Fitting a minibinder to an acidic and hydrophobic site on a DUF2612 protein

This site asks a binder to cover greasy side chains while negotiating the carboxylates around them. It belongs to a DUF2612 domain-containing protein from Alphaproteobacteria, and mixes isoleucine, leucine and aromatic residues with aspartates, glutamates and loop backbone. All structures and outcomes here are model predictions, not measurements.

Target sequence: MAGGDRNSSAGGRDGTAKWVGAPIIPGDWFDILPDEASEILTILGEYLRSAELPAFLAQAQLQGMRALELDAYPDWLLIECQAQINSESVVLFNYMFGPTGAILLDGRADALHAFNRLAGINIVGPQAAGECLSFSCGSVRSGLGRFEIIGSIADLYFSQGTTRLQKTAVRRQLKPLRQVQTDESGIVFQTTVRYGTSLFHSLFRVPPAGHVEMLEDHEIEFEATLETELFEGPFRIPAARPL

Starting binder sequence: MSEKEEEKRKKRINAQVAIYKAMRKYFKRMEEEGEEPDEEEMKKKKKEILEAIDDDDSSNEEIRELLFDFMKKFGYPDEDEFNERKASVKKAIK

Predicted complex (target, then binder):
């Protein structure tokens, strides 16, 4: 059961952002109120000192900030920000906030592996492992975008004109995330992965150190077109225009 | 004074993480219980913690005690859960 969208507005408070897209991964996200978001952005700018990111923060109009707790990273918060960078462009970006500071998520796999080593991660149990898998896939991207763990048809965004029969046919092929094996090397999951416009049935191993391994990868055939996200550096632009 | 400022920034980030995790637990519990959260007291205590981090005369023990008090009062009334989060803060703010 996907819980993230149900609670994306759980805060329901003054200053809740109007988000242009779903969070980078599913989960029980909560909005950070504007006064607190400004404090966090100030700290982030002072800490990172990246020429691109600090300059972006000084000129961008922050529209919202939300956070997610992950059992796999108990000392960290996954932060997502939405910012307007010009009159027509709204972007999402993410960073980890924790013991060694703030780490911008830029889509590179080797940076994620370095982060897991830095965090001293030791994944125990299927819930933490499943979160790590979802986070790792959602945070890493290549030429066609990132790797999304698909739990239900609601996680997919179809192009306009896709029929109900086409959507039903895709839904019938989905294999939601399920643990299928556990051994000393880690926990093995079966799932459906979206990569660009393609869907795959995949097996992944999540070892205690958190460096997720794809064991098997079988593309599934279907008659429908999926909308994709756009990326510019660390920035994510959701697949569909918001209302 | 980049090393000393860097250490303060790391303490501040760690405190912010612990504070927001506790705040989320607090707001969720208040909603479930049908009670109004005491946001004024919570914000006052948060400010006190962050000011202590910026104060060169404050010890790490003092900062941890303020943070533990905040966490227990707002976030983790269950002793077992509090003790788990307490250990994390101790590692981050030695």

The binder has 94 residues and meets the target mainly through helix 1, with help from helices 2 and 4. Each step makes one substitution in the template, meaning the best design so far, and is judged against it.

There is reason to expect that R9->L, in helix 1, makes binding stronger. The arginine forms a salt bridge with target E46, whereas the leucine lies against target I43 and Y47, and binder K10 picks up target T100. Covering that nonpolar patch seems to be worth more than the ion pair. L9 enters the template.

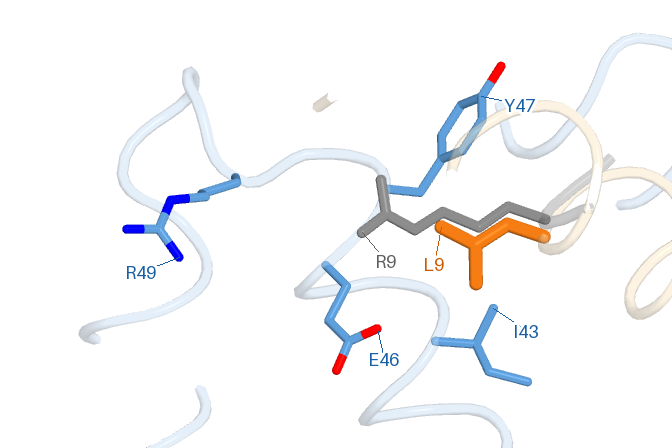
R9->L beside target I43, E46, Y47 and R49, with the old side chain gray, the new one orange and target residues blue. Throughout, dashed lines are the polar contacts of just the one model drawn; the text follows the consensus of the predictions, so the two can differ.

From what the model says, V17->E likely diminishes binding severely. The valine, in helix 1, rests on target L77 and F97, and the glutamate variant cannot be placed with confidence. Burying a carboxylate against those hydrocarbon side chains is the probable cost. V17 stays.

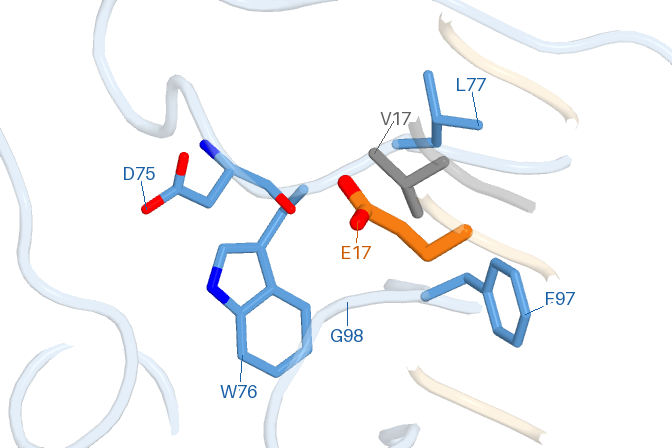
V17->E with target D75, W76, L77, F97 and G98.

The predicted grip of the R24->L variant loosens drastically. This helix 1 arginine pairs with target D28 and E69, hydrogen bonds to the D28 backbone and leans on F30. Leucine can supply none of the polar interactions, which may be why no reliable pose emerges. R24 stays.

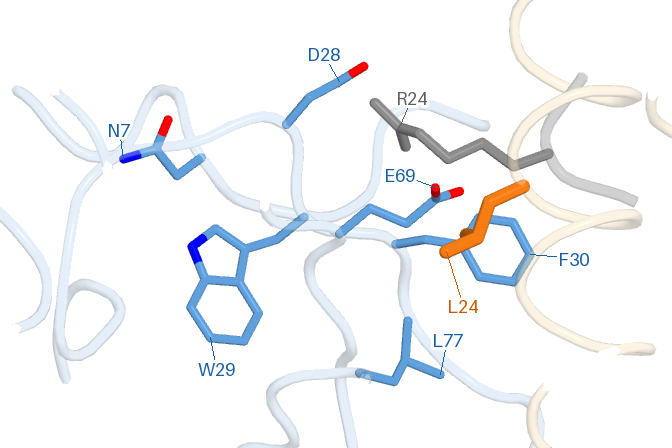
R24->L with target N7, D28, W29, F30, E69 and L77.

The binder is next altered by K21->V, also in helix 1, and its modelled grip is greatly loosened. The lysine touches target E69 and D75, forms a salt bridge with E69 and donates hydrogen bonds to the backbone of P74 and W76. Valine has neither the reach nor the amine, and the variant's position on the target is uncertain. K21 stays.

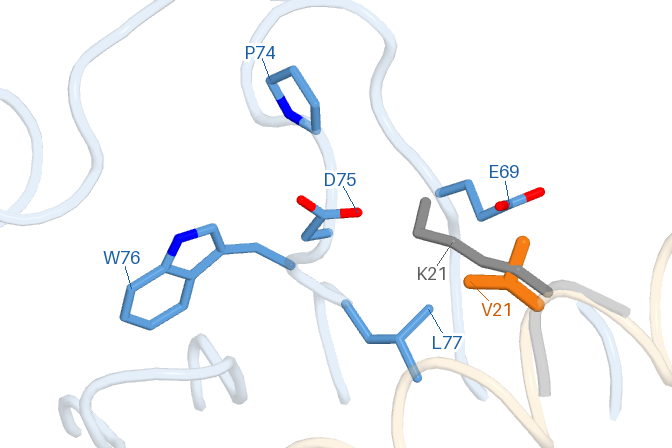
K21->V with target E69, P74, D75, W76 and L77.

Variant Q16->L behaves in the model as an improved binder. The helix 1 glutamine only grazes target E39, I40, I43 and F97, while leucine settles against F97, although binder K10 lets go of target T100. A nonpolar side chain plausibly suits this mostly greasy spot better than an amide. L16 is carried forward.

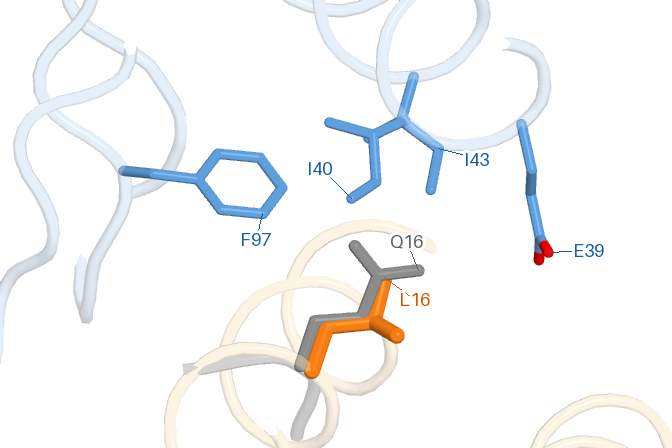
Q16->L with target E39, I40, I43 and F97.

For the K21->A variant, predicted affinity falls steeply. Alanine cannot replace the lysine's links to target E69 and the P74 and W76 backbone, or its packing on L77, and no trustworthy pose results. Since even a small residue fares badly, valine's branching is unlikely to be the whole problem. The lysine remains.

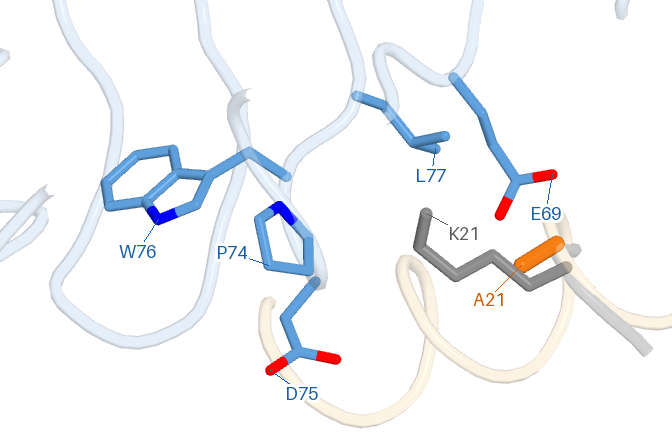
K21->A with target E69, P74, D75, W76 and L77.

We can expect L9->K to make binding much weaker. Lysine still touches target Y47 but gives up I43. Among other shifts, binder N14 loses its hydrogen bond to the target P99 backbone and binder V17 leaves target L77. Together with the arginine comparison, this suggests that position 9 prefers a hydrophobe to a cation, despite nearby target E46. L9 stays.

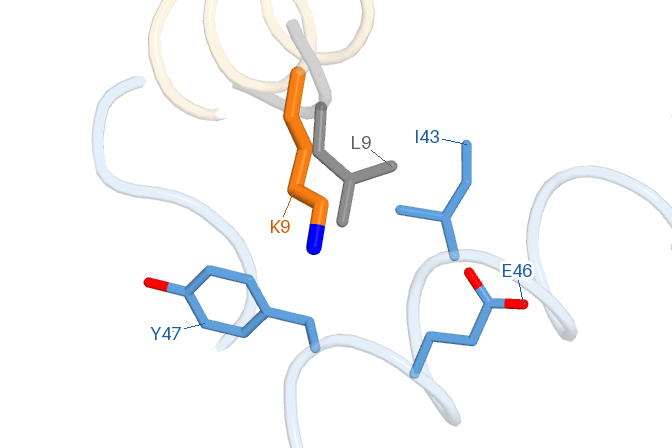
L9->K with target I43, E46 and Y47.

According to the model, V17->H likely diminishes binding. Histidine trades target L77 for G98, P99 and a hydrogen bond to the D75 backbone, while keeping F97. The pose shifts, and binder I13 loses target G98. The ring appears too bulky for the valine's space, so V17 is kept.

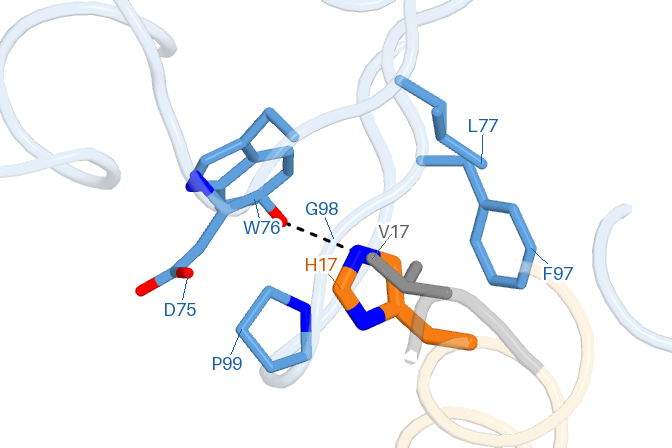
V17->H with target D75, W76, L77, F97, G98 and P99.

The computed grip of the K21->V variant, now made in the template carrying L16, loosens, though less sharply than before. This time there is a pose to inspect. Valine touches target E69, but the salt bridge, the backbone hydrogen bonds and the L77 contact are gone. New contacts elsewhere, including binder M23 on target E36, apparently do not compensate. K21 stays.

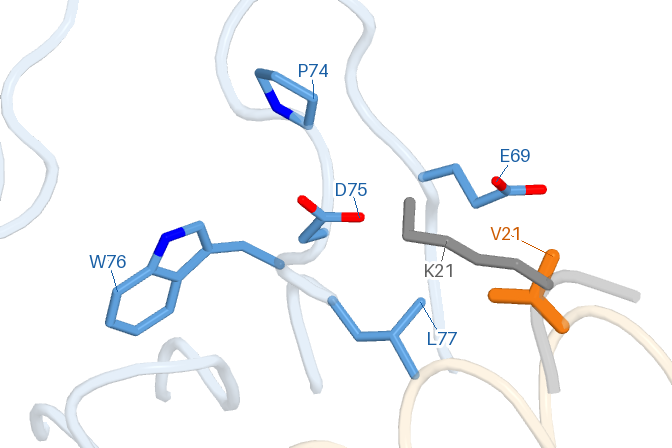
K21->V in the L16 template, with target E69, P74, D75, W76 and L77.

Changing helix 4 by K91->R tightens the predicted grip. The lysine has no lasting partner, whereas arginine forms a salt bridge with target D75, perhaps helped by its longer, broader head group. Binder N14 also gains a hydrogen bond to the target G98 backbone, and binder K46 pairs with target E39. Binder L16 loses target F97 and binder Y20 loses some contacts, so the new bridge may be only part of the explanation. R91 joins the template.

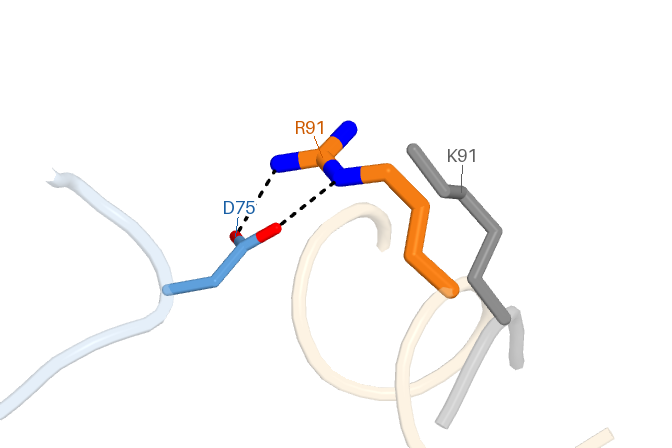
K91->R with target D75.

Variant F27->Y behaves in the model as a binder about equivalent to the template. Neither ring holds a steady target contact from this part of helix 1, so the added hydroxyl seems to have nothing to do. F27 is retained.

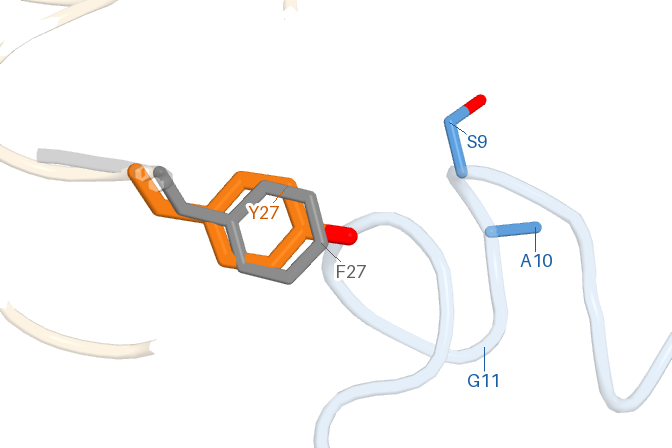
F27->Y with target S9, A10 and G11.

For the Y20->L variant, computed affinity rises. In helix 1, the tyrosine lies on target E36 and I40, while leucine keeps E36 and exchanges I40 for I32 and L77. Binder M23 and K46 now pack against target E36, and binder F27 reaches target L33, though binder R12 leaves target I43. The smaller side chain may let this stretch of helix seat more snugly. L20 is adopted.

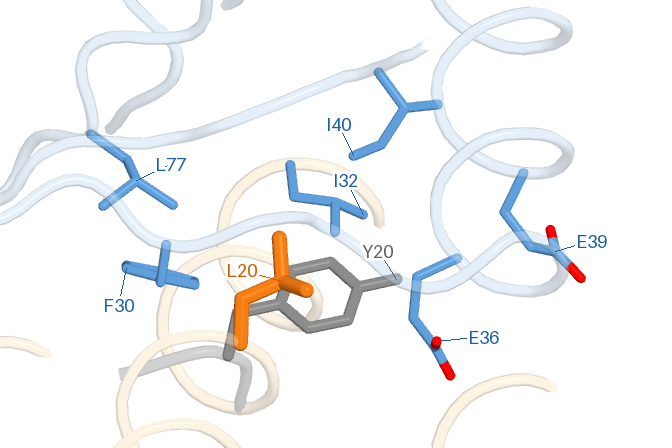
Y20->L with target F30, I32, E36, E39, I40 and L77.

There is reason to expect that R85->K, in helix 4, makes binding neither stronger nor weaker. Both side chains form a salt bridge with target E69, so either cation seems adequate. The template keeps R85.

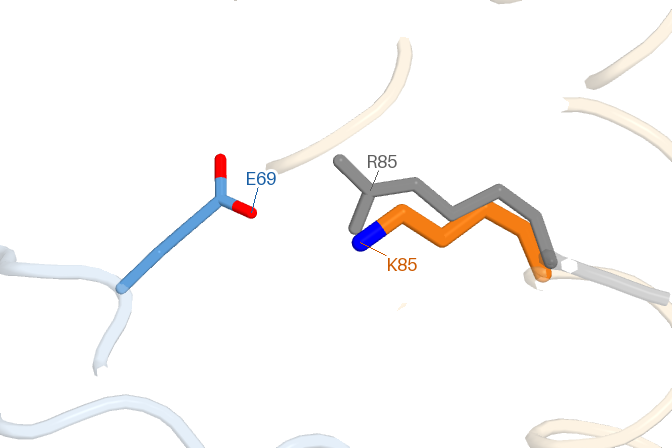
R85->K with target E69.

By the model's account, L20->D likely diminishes binding a great deal. Leucine's neighbors are target I32, E36 and L77, so aspartate would bring a negative charge up against hydrophobes and another acid. That probably explains why the variant has no dependable pose. L20 stays.

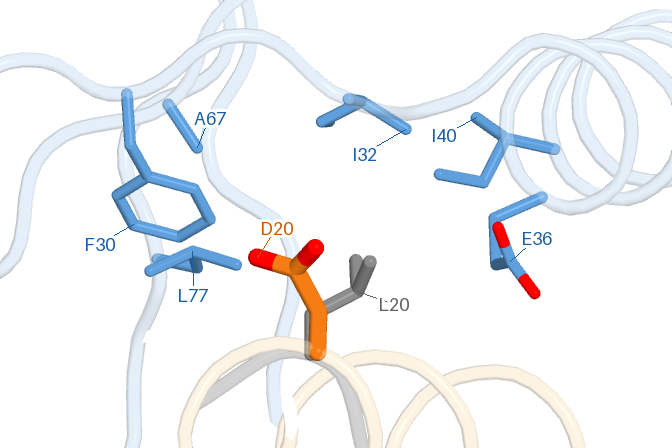
L20->D, overlaid on the template's pose, with target F30, I32, E36, I40, A67 and L77.

The modelled grip of the V17->L variant loosens sharply. Leucine keeps target L77 and F97 and adds G98 and P99, but along the helix binder L9, K10 and I13 lose target E46, T100 and G98, respectively. As with histidine, extra bulk may push the helix out of place, so being hydrophobic is not enough here. V17 stays.

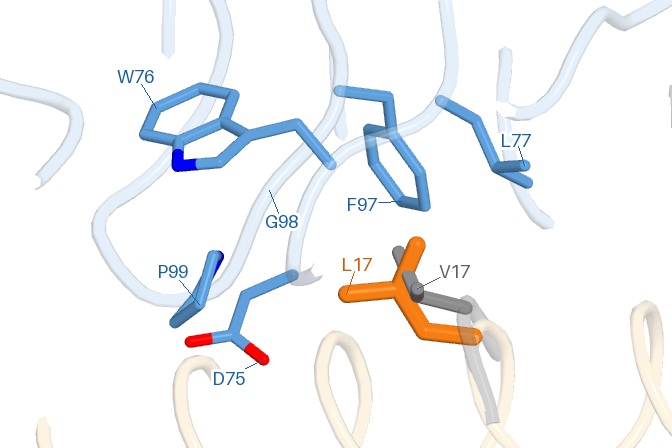
V17->L with target D75, W76, L77, F97, G98 and P99.

The binder is altered by K46->E in helix 2, and its predicted grip is kept about as it was. A salt bridge with target E36 gives way to a close approach of like charges, which ought to hurt. However, binder K43 now pairs with E36 and may offset the loss. The template keeps K46.

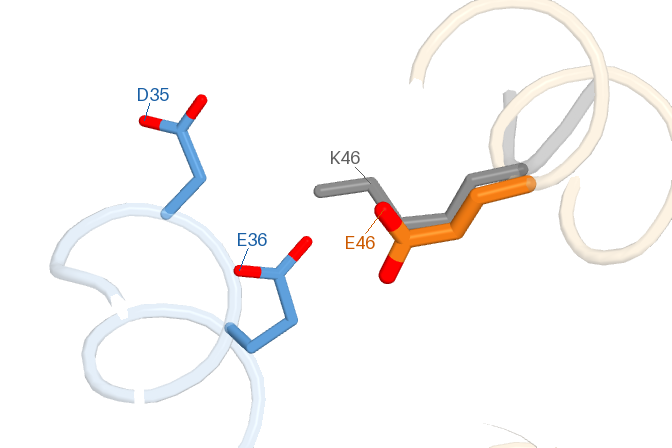
K46->E with target D35 and E36.

The best design overall carries R9->L, Q16->L, K91->R and Y20->L. It is predicted to bind far better than the start, with a confidently modelled interface.

Final binder sequence: MSEKEEEKLKKRINALVAILKAMRKYFKRMEEEGEEPDEEEMKKKKKEILEAIDDDDSSNEEIRELLFDFMKKFGYPDEDEFNERKASVKRAIK

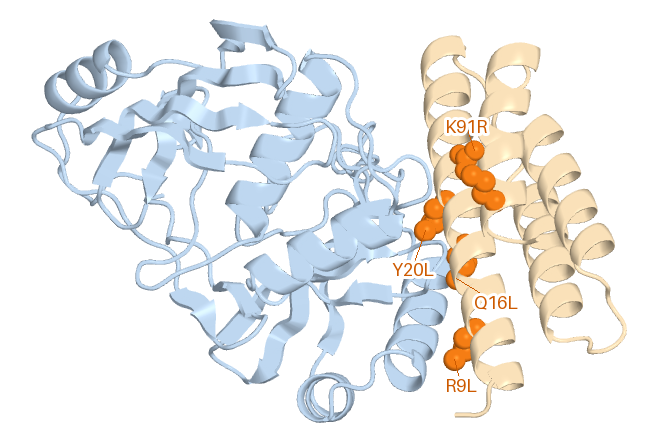
The whole final complex, with the target pale blue, the binder pale orange and side chains that differ from the start as orange spheres.

For this target, the predictions favor a helix with a well-fitted nonpolar face. That means leucine at binder position 9 by target Y47, a compact valine at 17 against target L77 and F97, and leucine at 20 by target I32 and L77. Binder I13 packs widely between them, though it is untested. Leucine is also preferred to glutamine at 16, but it has no steady contact in the final model, so the reason is uncertain.

The predictions also favor long cations facing the acidic loops: binder K21 for target E69 and the P74 and W76 backbone, binder R24 for target D28 and E69, and binder R91 for target D75. Binder positions 27, 46 and 85 tolerate the substitutions tried. The changes to avoid are a cation at 9, an acid at 17 or 20, anything bulkier than valine at 17, and nonpolar replacements at 21 or 24.